# Fitting a nanobody to the methyltransferase RlmH

How do you cover a protein surface where greasy side chains sit right beside charged ones? Nonpolar groups gain from being buried, while charges pay for losing their water, and a binder has to accommodate both. That was the problem at this site on bacterial ribosomal RNA large subunit methyltransferase H.

Here is the target: MKLRLICVGKLAEAWQRQAADEYAGRLQRYFPLEIVELKEEKGGRKGDVSGLLKREGDRILEKVPPQSFLLVLDERGRQFGSEQLAEKLGDEMLHGGRDWCLVIGGPYGLDPRLRQRADQLLSLSKMTFTHQMARIFLLEQLYRSSTILRNEPYHNR

And here is the starting nanobody: EVQLLESGGGEVQPGGSLRLSCAASGFTISNYVMSWYRQAPGKQREWVSVIFPGPLILYAESVKGRFTISRDNAKNTLYLQMSSLRAEDTAVYYCAKVKADIELSAGVELLYWGQGTLVTVKP

Computed backbone of the complex, before any changes:
């Protein structure tokens, strides 16, 4: 099973980049991981968020593998605890064996077409994160879930 | 109410050591990303070290090997042990908490800051 993470924009802070690299490196021990970082759409004309989201969504959809299980981070998505996410990863490895494609939208939100196409809408918590922090926490949660699947030390409730 | 109170700053000779403390109240520090930042006179505020709820700890390249971030969960206190201090380490040091429950749009601060503590390394 391979993981592809599609995300929009650069991580602004050096420590954010280091955190993402650390968790991505740890996650590589469990799954092949590809991170596709798309450029943010340049700040368009004020009030043209719909057009910006459509252009951003087109670039995201182009990178979604056609046979993958598509997870999209969205506040309206289902919240998974780390053990629930581990269970879902384990189930897919046993029954489907599909590659996973995970999407984090940009700072202006998410193109509705991605919500419509998602096989699973995922929320990391009841709290709202920036798209930058969401990337770091998603990588950490995937790593944490992987340690749960292998019964390895890291997750302490 | 969230409060961060830094202490432990002062004057020190080059090569000396200081330990900074940040007493936190209104939240449990082990549940959040915590950090130290510093601001030298006339310069932009820069990150120094970050500690995550898990075991991940990160340092800016300029302080790696010289500074150690830690926390005492029983005292709800964040620490920065500084050693081999240099003149370029002179700055106001700030304890910071990552805001986890805001949606960032253009220009909103990610961090909740303390008041800062001054560290002066004599030339």

Every structure and effect you will meet was predicted, and none was measured. Residues are numbered sequentially along each chain, without an antibody scheme.

Let me orient you. The nanobody's three binding loops, CDR1, CDR2 and CDR3, and part of its framework gathered around Trp15, on a helix of the target. CDR2 extended along that helix, while CDR3 reached a target loop carrying Met127 and Thr130. All mutations were in the nanobody, and each variant was built on the running best, initially the starting design.

## CDR2 and the helical face

We begin with L56V. With the running best as the baseline, it lowered predicted affinity. Leu56, in CDR2, had rested against the target's Ala19, Glu22 and Tyr23, and with valine the nanobody could not be placed reliably. Valine is shorter and branches nearer the backbone, so it probably could not span that stretch of helix.

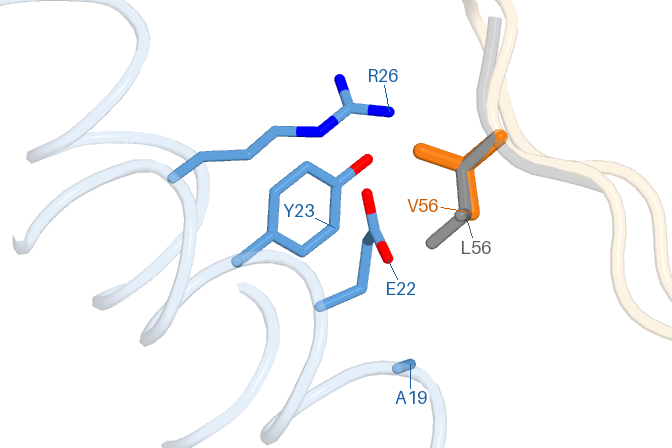
L56V laid onto the earlier pose, with the old side chain gray, the new one orange, and target Ala19, Glu22, Tyr23 and Arg26 blue. Throughout, dashed lines are the polar contacts of just the one model drawn; the text follows the consensus of the predictions, so the two can differ.

Applied to the running best, V50I/E103H was predicted to disfavor binding. Val50 in CDR2 had touched target Trp15, and Glu103 in CDR3 had sat near a like charge, target Glu75. No dependable arrangement emerged. Histidine might have eased the repulsion while isoleucine crowded the tryptophan, but we cannot separate their effects.

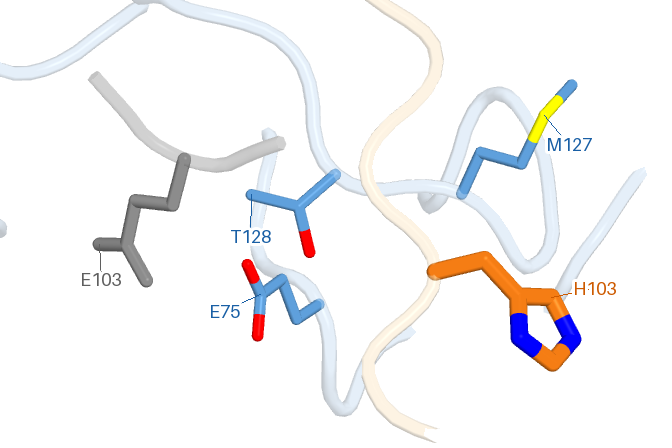
E103H laid onto the earlier pose, with target Glu75, Met127 and Thr128.

## CDR3 and its neighbors on the target

With V98Y in place, the target was engaged less well in the model than by the running best. Val98, in CDR3, had nestled against target Trp15 and Met133. The tyrosine variant's placement was uncertain, perhaps because a large ring with a hydroxyl did not fit that nonpolar space.

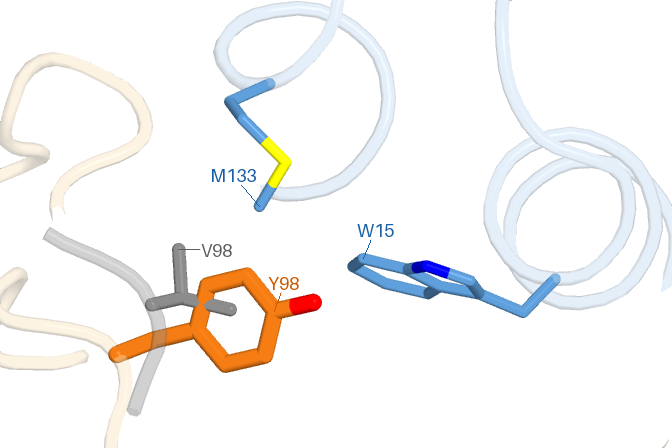
V98Y beside target Trp15 and Met133.

When A106P was modeled, the complex was stabilized. Ala106 in CDR3 had made no lasting contact, whereas proline lay against target Tyr108. Proline rings sit well on aromatic faces, and they also restrict the backbone, so either packing or a stiffer loop could explain the gain. This variant became the running best.

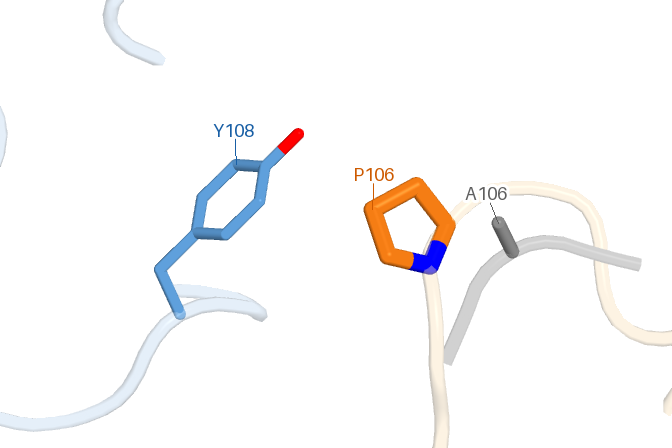
A106P beside target Tyr108.

The predicted effect of L110H was to reduce engagement relative to this new running best. Leu110 in CDR3 had leaned on target Thr130, but histidine found no consistent partner. The nanobody also shifted, its Val33 leaving target Phe137 and its Val98 leaving target Met133. A more polar side chain here apparently unsettled packing elsewhere.

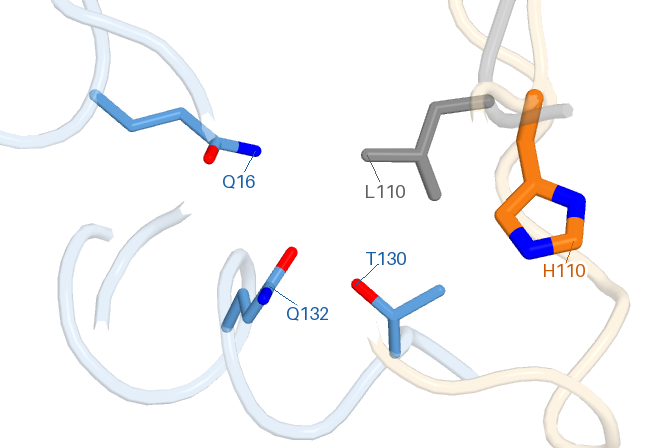
L110H with target Gln16, Thr130 and Gln132.

## Around the target's Trp15

Against the running best, F52M/V98Y sharply lowered predicted affinity. Phe52 in CDR2 had contacted target Trp15, Ala19 and Ile136, while Val98 met Trp15 and Met133. The model no longer settled on a binding geometry. Trading a flat ring for a flexible chain may have hurt, but V98Y had already been unfavorable alone, so methionine's share was unclear.

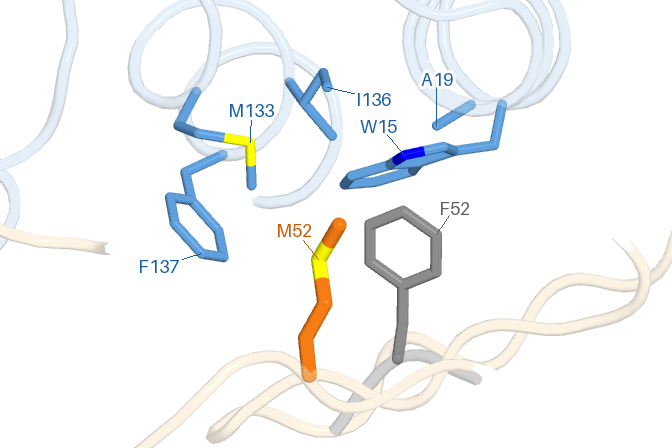
F52M among target Trp15, Ala19, Met133, Ile136 and Phe137.

Introduced into the running best, V98M/L110N strongly disfavored modeled binding. The compact valine against target Trp15 and Met133 became a longer chain, and the leucine against target Thr130 became a polar amide. Either could have spoiled the nonpolar fit, and there was no trustworthy structure to tell us which.

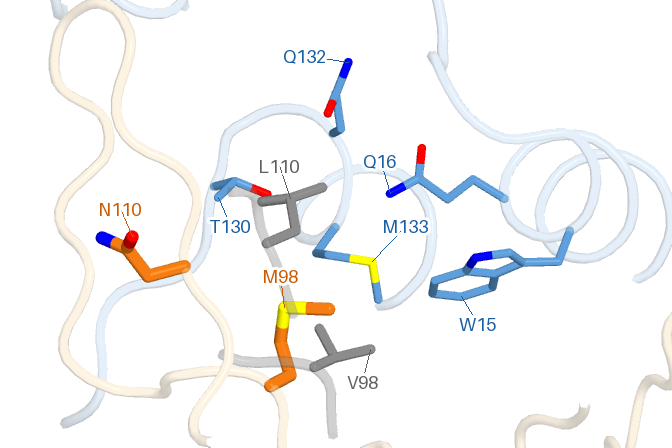
V98M/L110N with target Trp15, Gln16, Thr130, Gln132 and Met133.

With V33A in place, predicted engagement was far worse than for the running best. Val33 in CDR1 had bridged target Trp15 and Phe137, and the alanine variant had no well-defined position. Removing the valine's methyl groups plausibly left a gap between those aromatic rings.

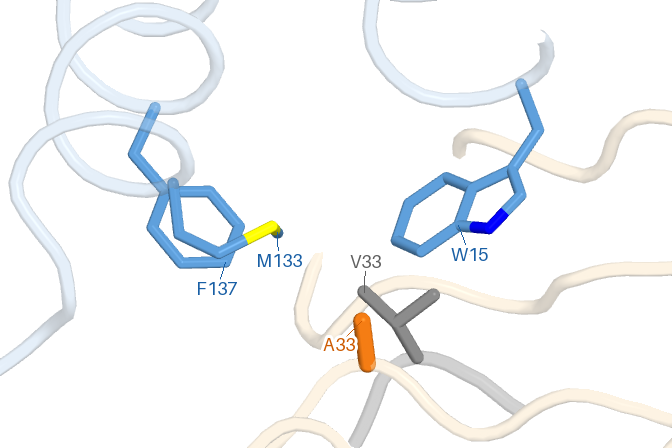
V33A with target Trp15, Met133 and Phe137.

When L58V was modeled, the complex was greatly destabilized. Leu58 in CDR2 had covered target Trp15, Gln18 and Ala19, and the new contacts could not be established. As at position 56, valine kept the hydrophobic character but shortened the side chain, which suggests that reach mattered along this helix.

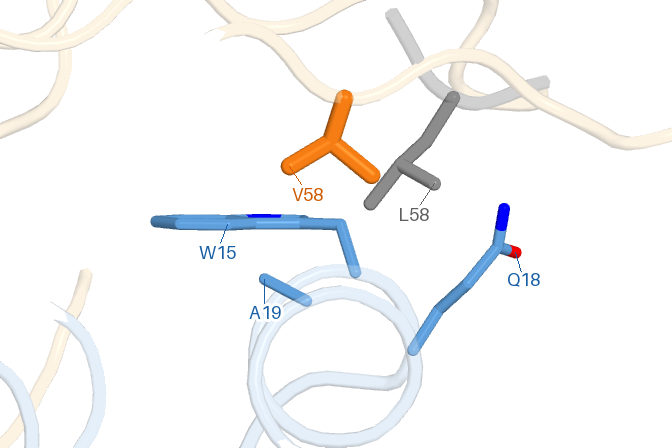
L58V facing target Trp15, Gln18 and Ala19.

## The Tyr108 loop and the central helices of the target

What about P106M? Its computed effect was a large drop in engagement from the running best. Pro106 had lain on target Tyr108, and methionine left the docking unresolved. Since both alanine and methionine fared worse than proline, I would infer that ring shape or backbone restraint counted for more than nonpolar bulk.

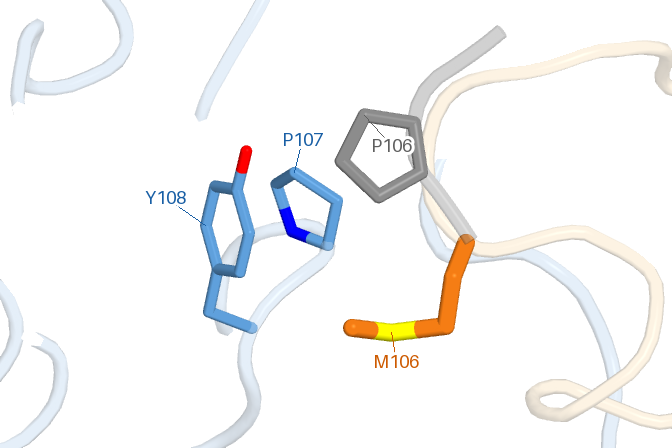
P106M near target Pro107 and Tyr108.

Taking the running best as the baseline, V33T/V98P greatly lowered expected affinity. Both valines had touched target Trp15, with Val33 also meeting target Phe137 and Val98 meeting target Met133. Threonine swaps a methyl for a hydroxyl, and proline removes a backbone hydrogen-bond donor. Either might have been costly, but the complex was too uncertain to read.

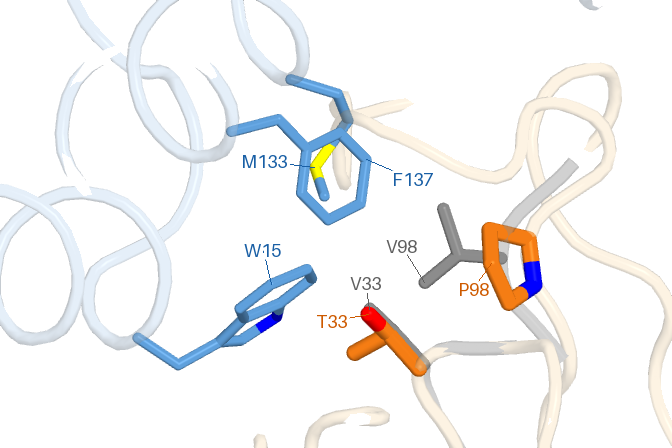
V33T/V98P laid onto the earlier pose, with target Trp15, Met133 and Phe137.

Applied to the running best, L58V/L104F disfavored predicted binding. Leu58 had lain along the target's Trp15 helix, and Leu104 in CDR3 against target Thr130. Notice that the loss was milder than with L58V alone. Phenylalanine may have compensated in part, although without a reliable structure I cannot tell you how.

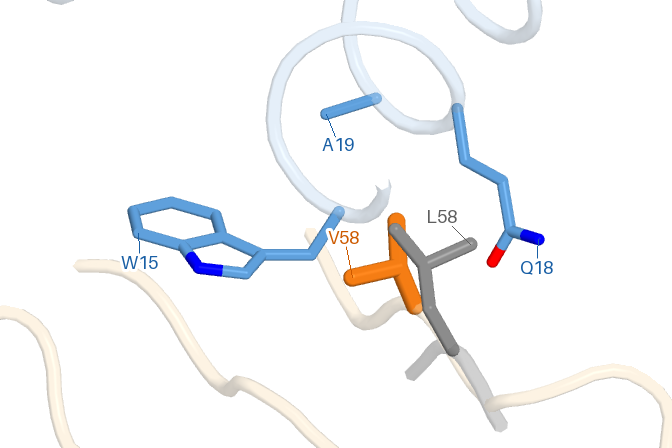
L58V in the paired variant, with target Trp15, Gln18 and Ala19.

With V33S in place, the target was predicted to be engaged much more poorly than by the running best. Valine's contacts with target Trp15 and Phe137 gave way to an ill-defined complex. Serine is both smaller and polar, but given the alanine result, lost volume may have been explanation enough.

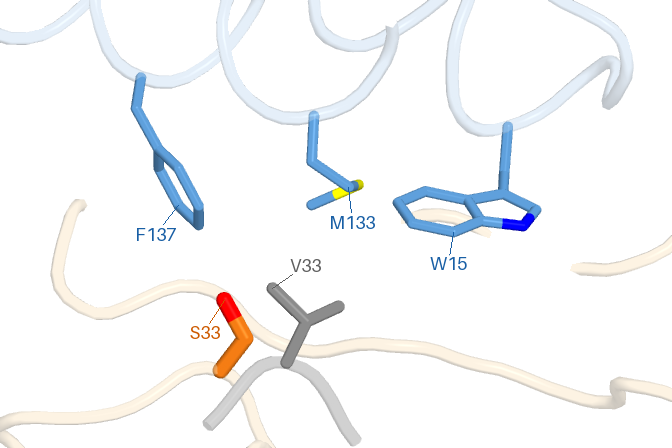
V33S with target Trp15, Met133 and Phe137.

## The flanks of CDR3 and the CDR2 loop

When K99R was modeled, the complex was greatly stabilized, and this variant, retaining A106P, became the running best. Yet neither lysine nor arginine at this CDR3 position held a steady contact with the target. Elsewhere, the nanobody's Glu103 lost both its proximity to target Glu75 and its contact with target Thr128. Arginine may have rearranged the loop and relieved the charge repulsion, but the contacts do not fully explain so large a gain.

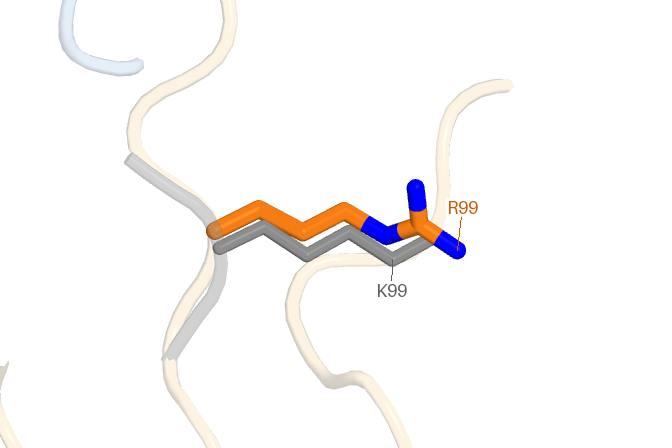
K99R, with no target residue close enough to be drawn.

The predicted effect of Y59S/L110F was to improve engagement over the running best, and both mutations were carried forward. Tyr59 in CDR2 had only grazed target Gln18, and serine kept no regular contact. Leu110 by then merely brushed target Glu13, Trp15, Gln16, Thr130 and Met133. Phenylalanine sat firmly against all of these except Thr130, and the nanobody's Val98 picked up target Phe129. A broad ring filling loose space is an appealing explanation, but neither mutation was tried alone.

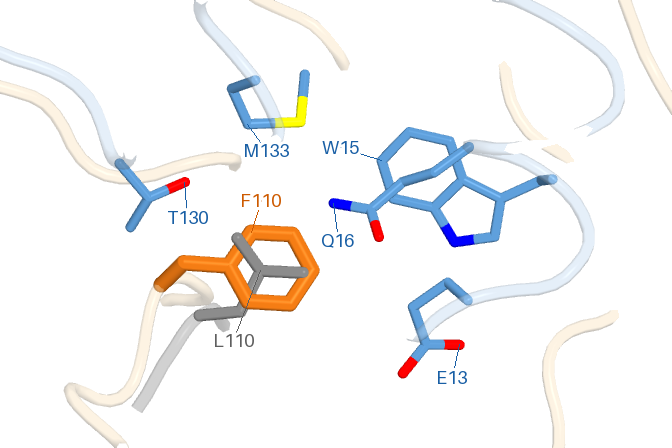
L110F among target Glu13, Trp15, Gln16, Thr130 and Met133.

Compared with the running best, V50L/G54M, both in CDR2, steeply lowered predicted affinity. Leucine kept valine's contact with target Trp15. Gly54 had skimmed target Arg144 and Tyr154, whereas methionine reached target Tyr23, Phe137 and Glu140. But the nanobody moved: its Val33 lost target Phe137, its Trp47 lost target Ala14, and its Tyr37 lost a hydrogen bond to target Glu13. Added bulk at one or both positions seems to have levered it out of place.

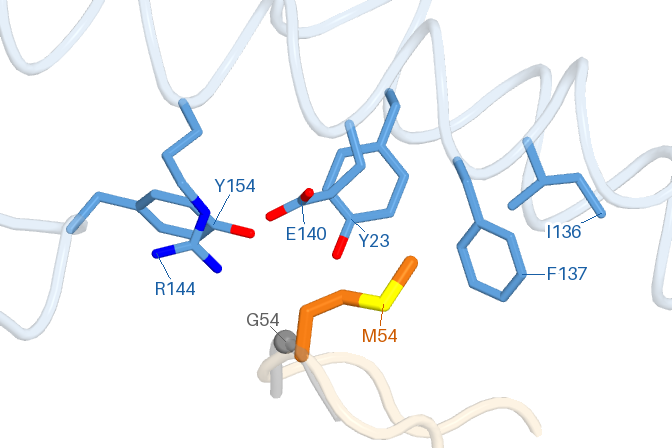
G54M with target Tyr23, Ile136, Phe137, Glu140, Arg144 and Tyr154.

## The interface as a whole

The best design overall carried Y59S/K99R/A106P/L110F. It was predicted to bind far better than the start, with a confidently modeled interface.

Here is its sequence: EVQLLESGGGEVQPGGSLRLSCAASGFTISNYVMSWYRQAPGKQREWVSVIFPGPLILSAESVKGRFTISRDNAKNTLYLQMSSLRAEDTAVYYCAKVRADIELSPGVEFLYWGQGTLVTVKP

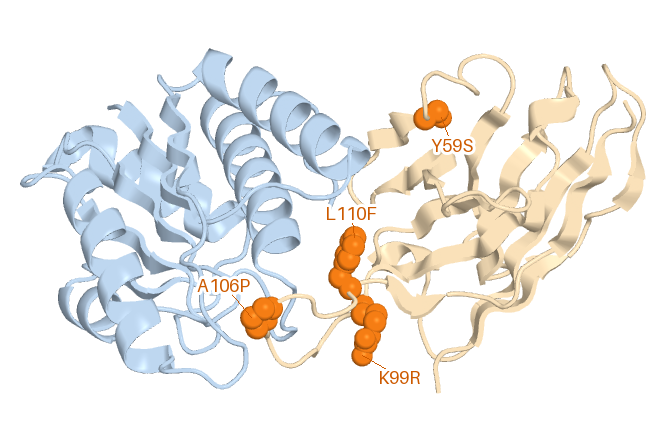
The whole final complex, with the target pale blue, the nanobody pale orange, and the side chains that differ from the start as orange spheres.

So what does this target want? The predictions favored a close-fitting nonpolar collar around its Trp15, with compact valines at binder positions 33, 50 and 98 and phenylalanines at 52 and 110, although the evidence for Val50 and both phenylalanines came from paired mutations. Along the same helix, they favored leucine's reach at 56 and 58. The framework's Trp47 added packing, and its Tyr37 hydrogen-bonded to target Glu13 and Trp15, though neither was varied.

In CDR3, the predictions favored proline at 106 against target Tyr108, and arginine at 99, apparently acting indirectly. The binder's Ala100, Asp101 and Leu104 lined the target loop from Met127 to Thr130, with Asp101 hydrogen-bonding to the backbone of Thr128.

As for what to avoid, the predictions argued against shrinking 33, 56 or 58, enlarging 98, putting a polar side chain at 110, or adding bulk at 50 and 54 together. They favored new contacts where the existing fit around the target's Trp15 survived.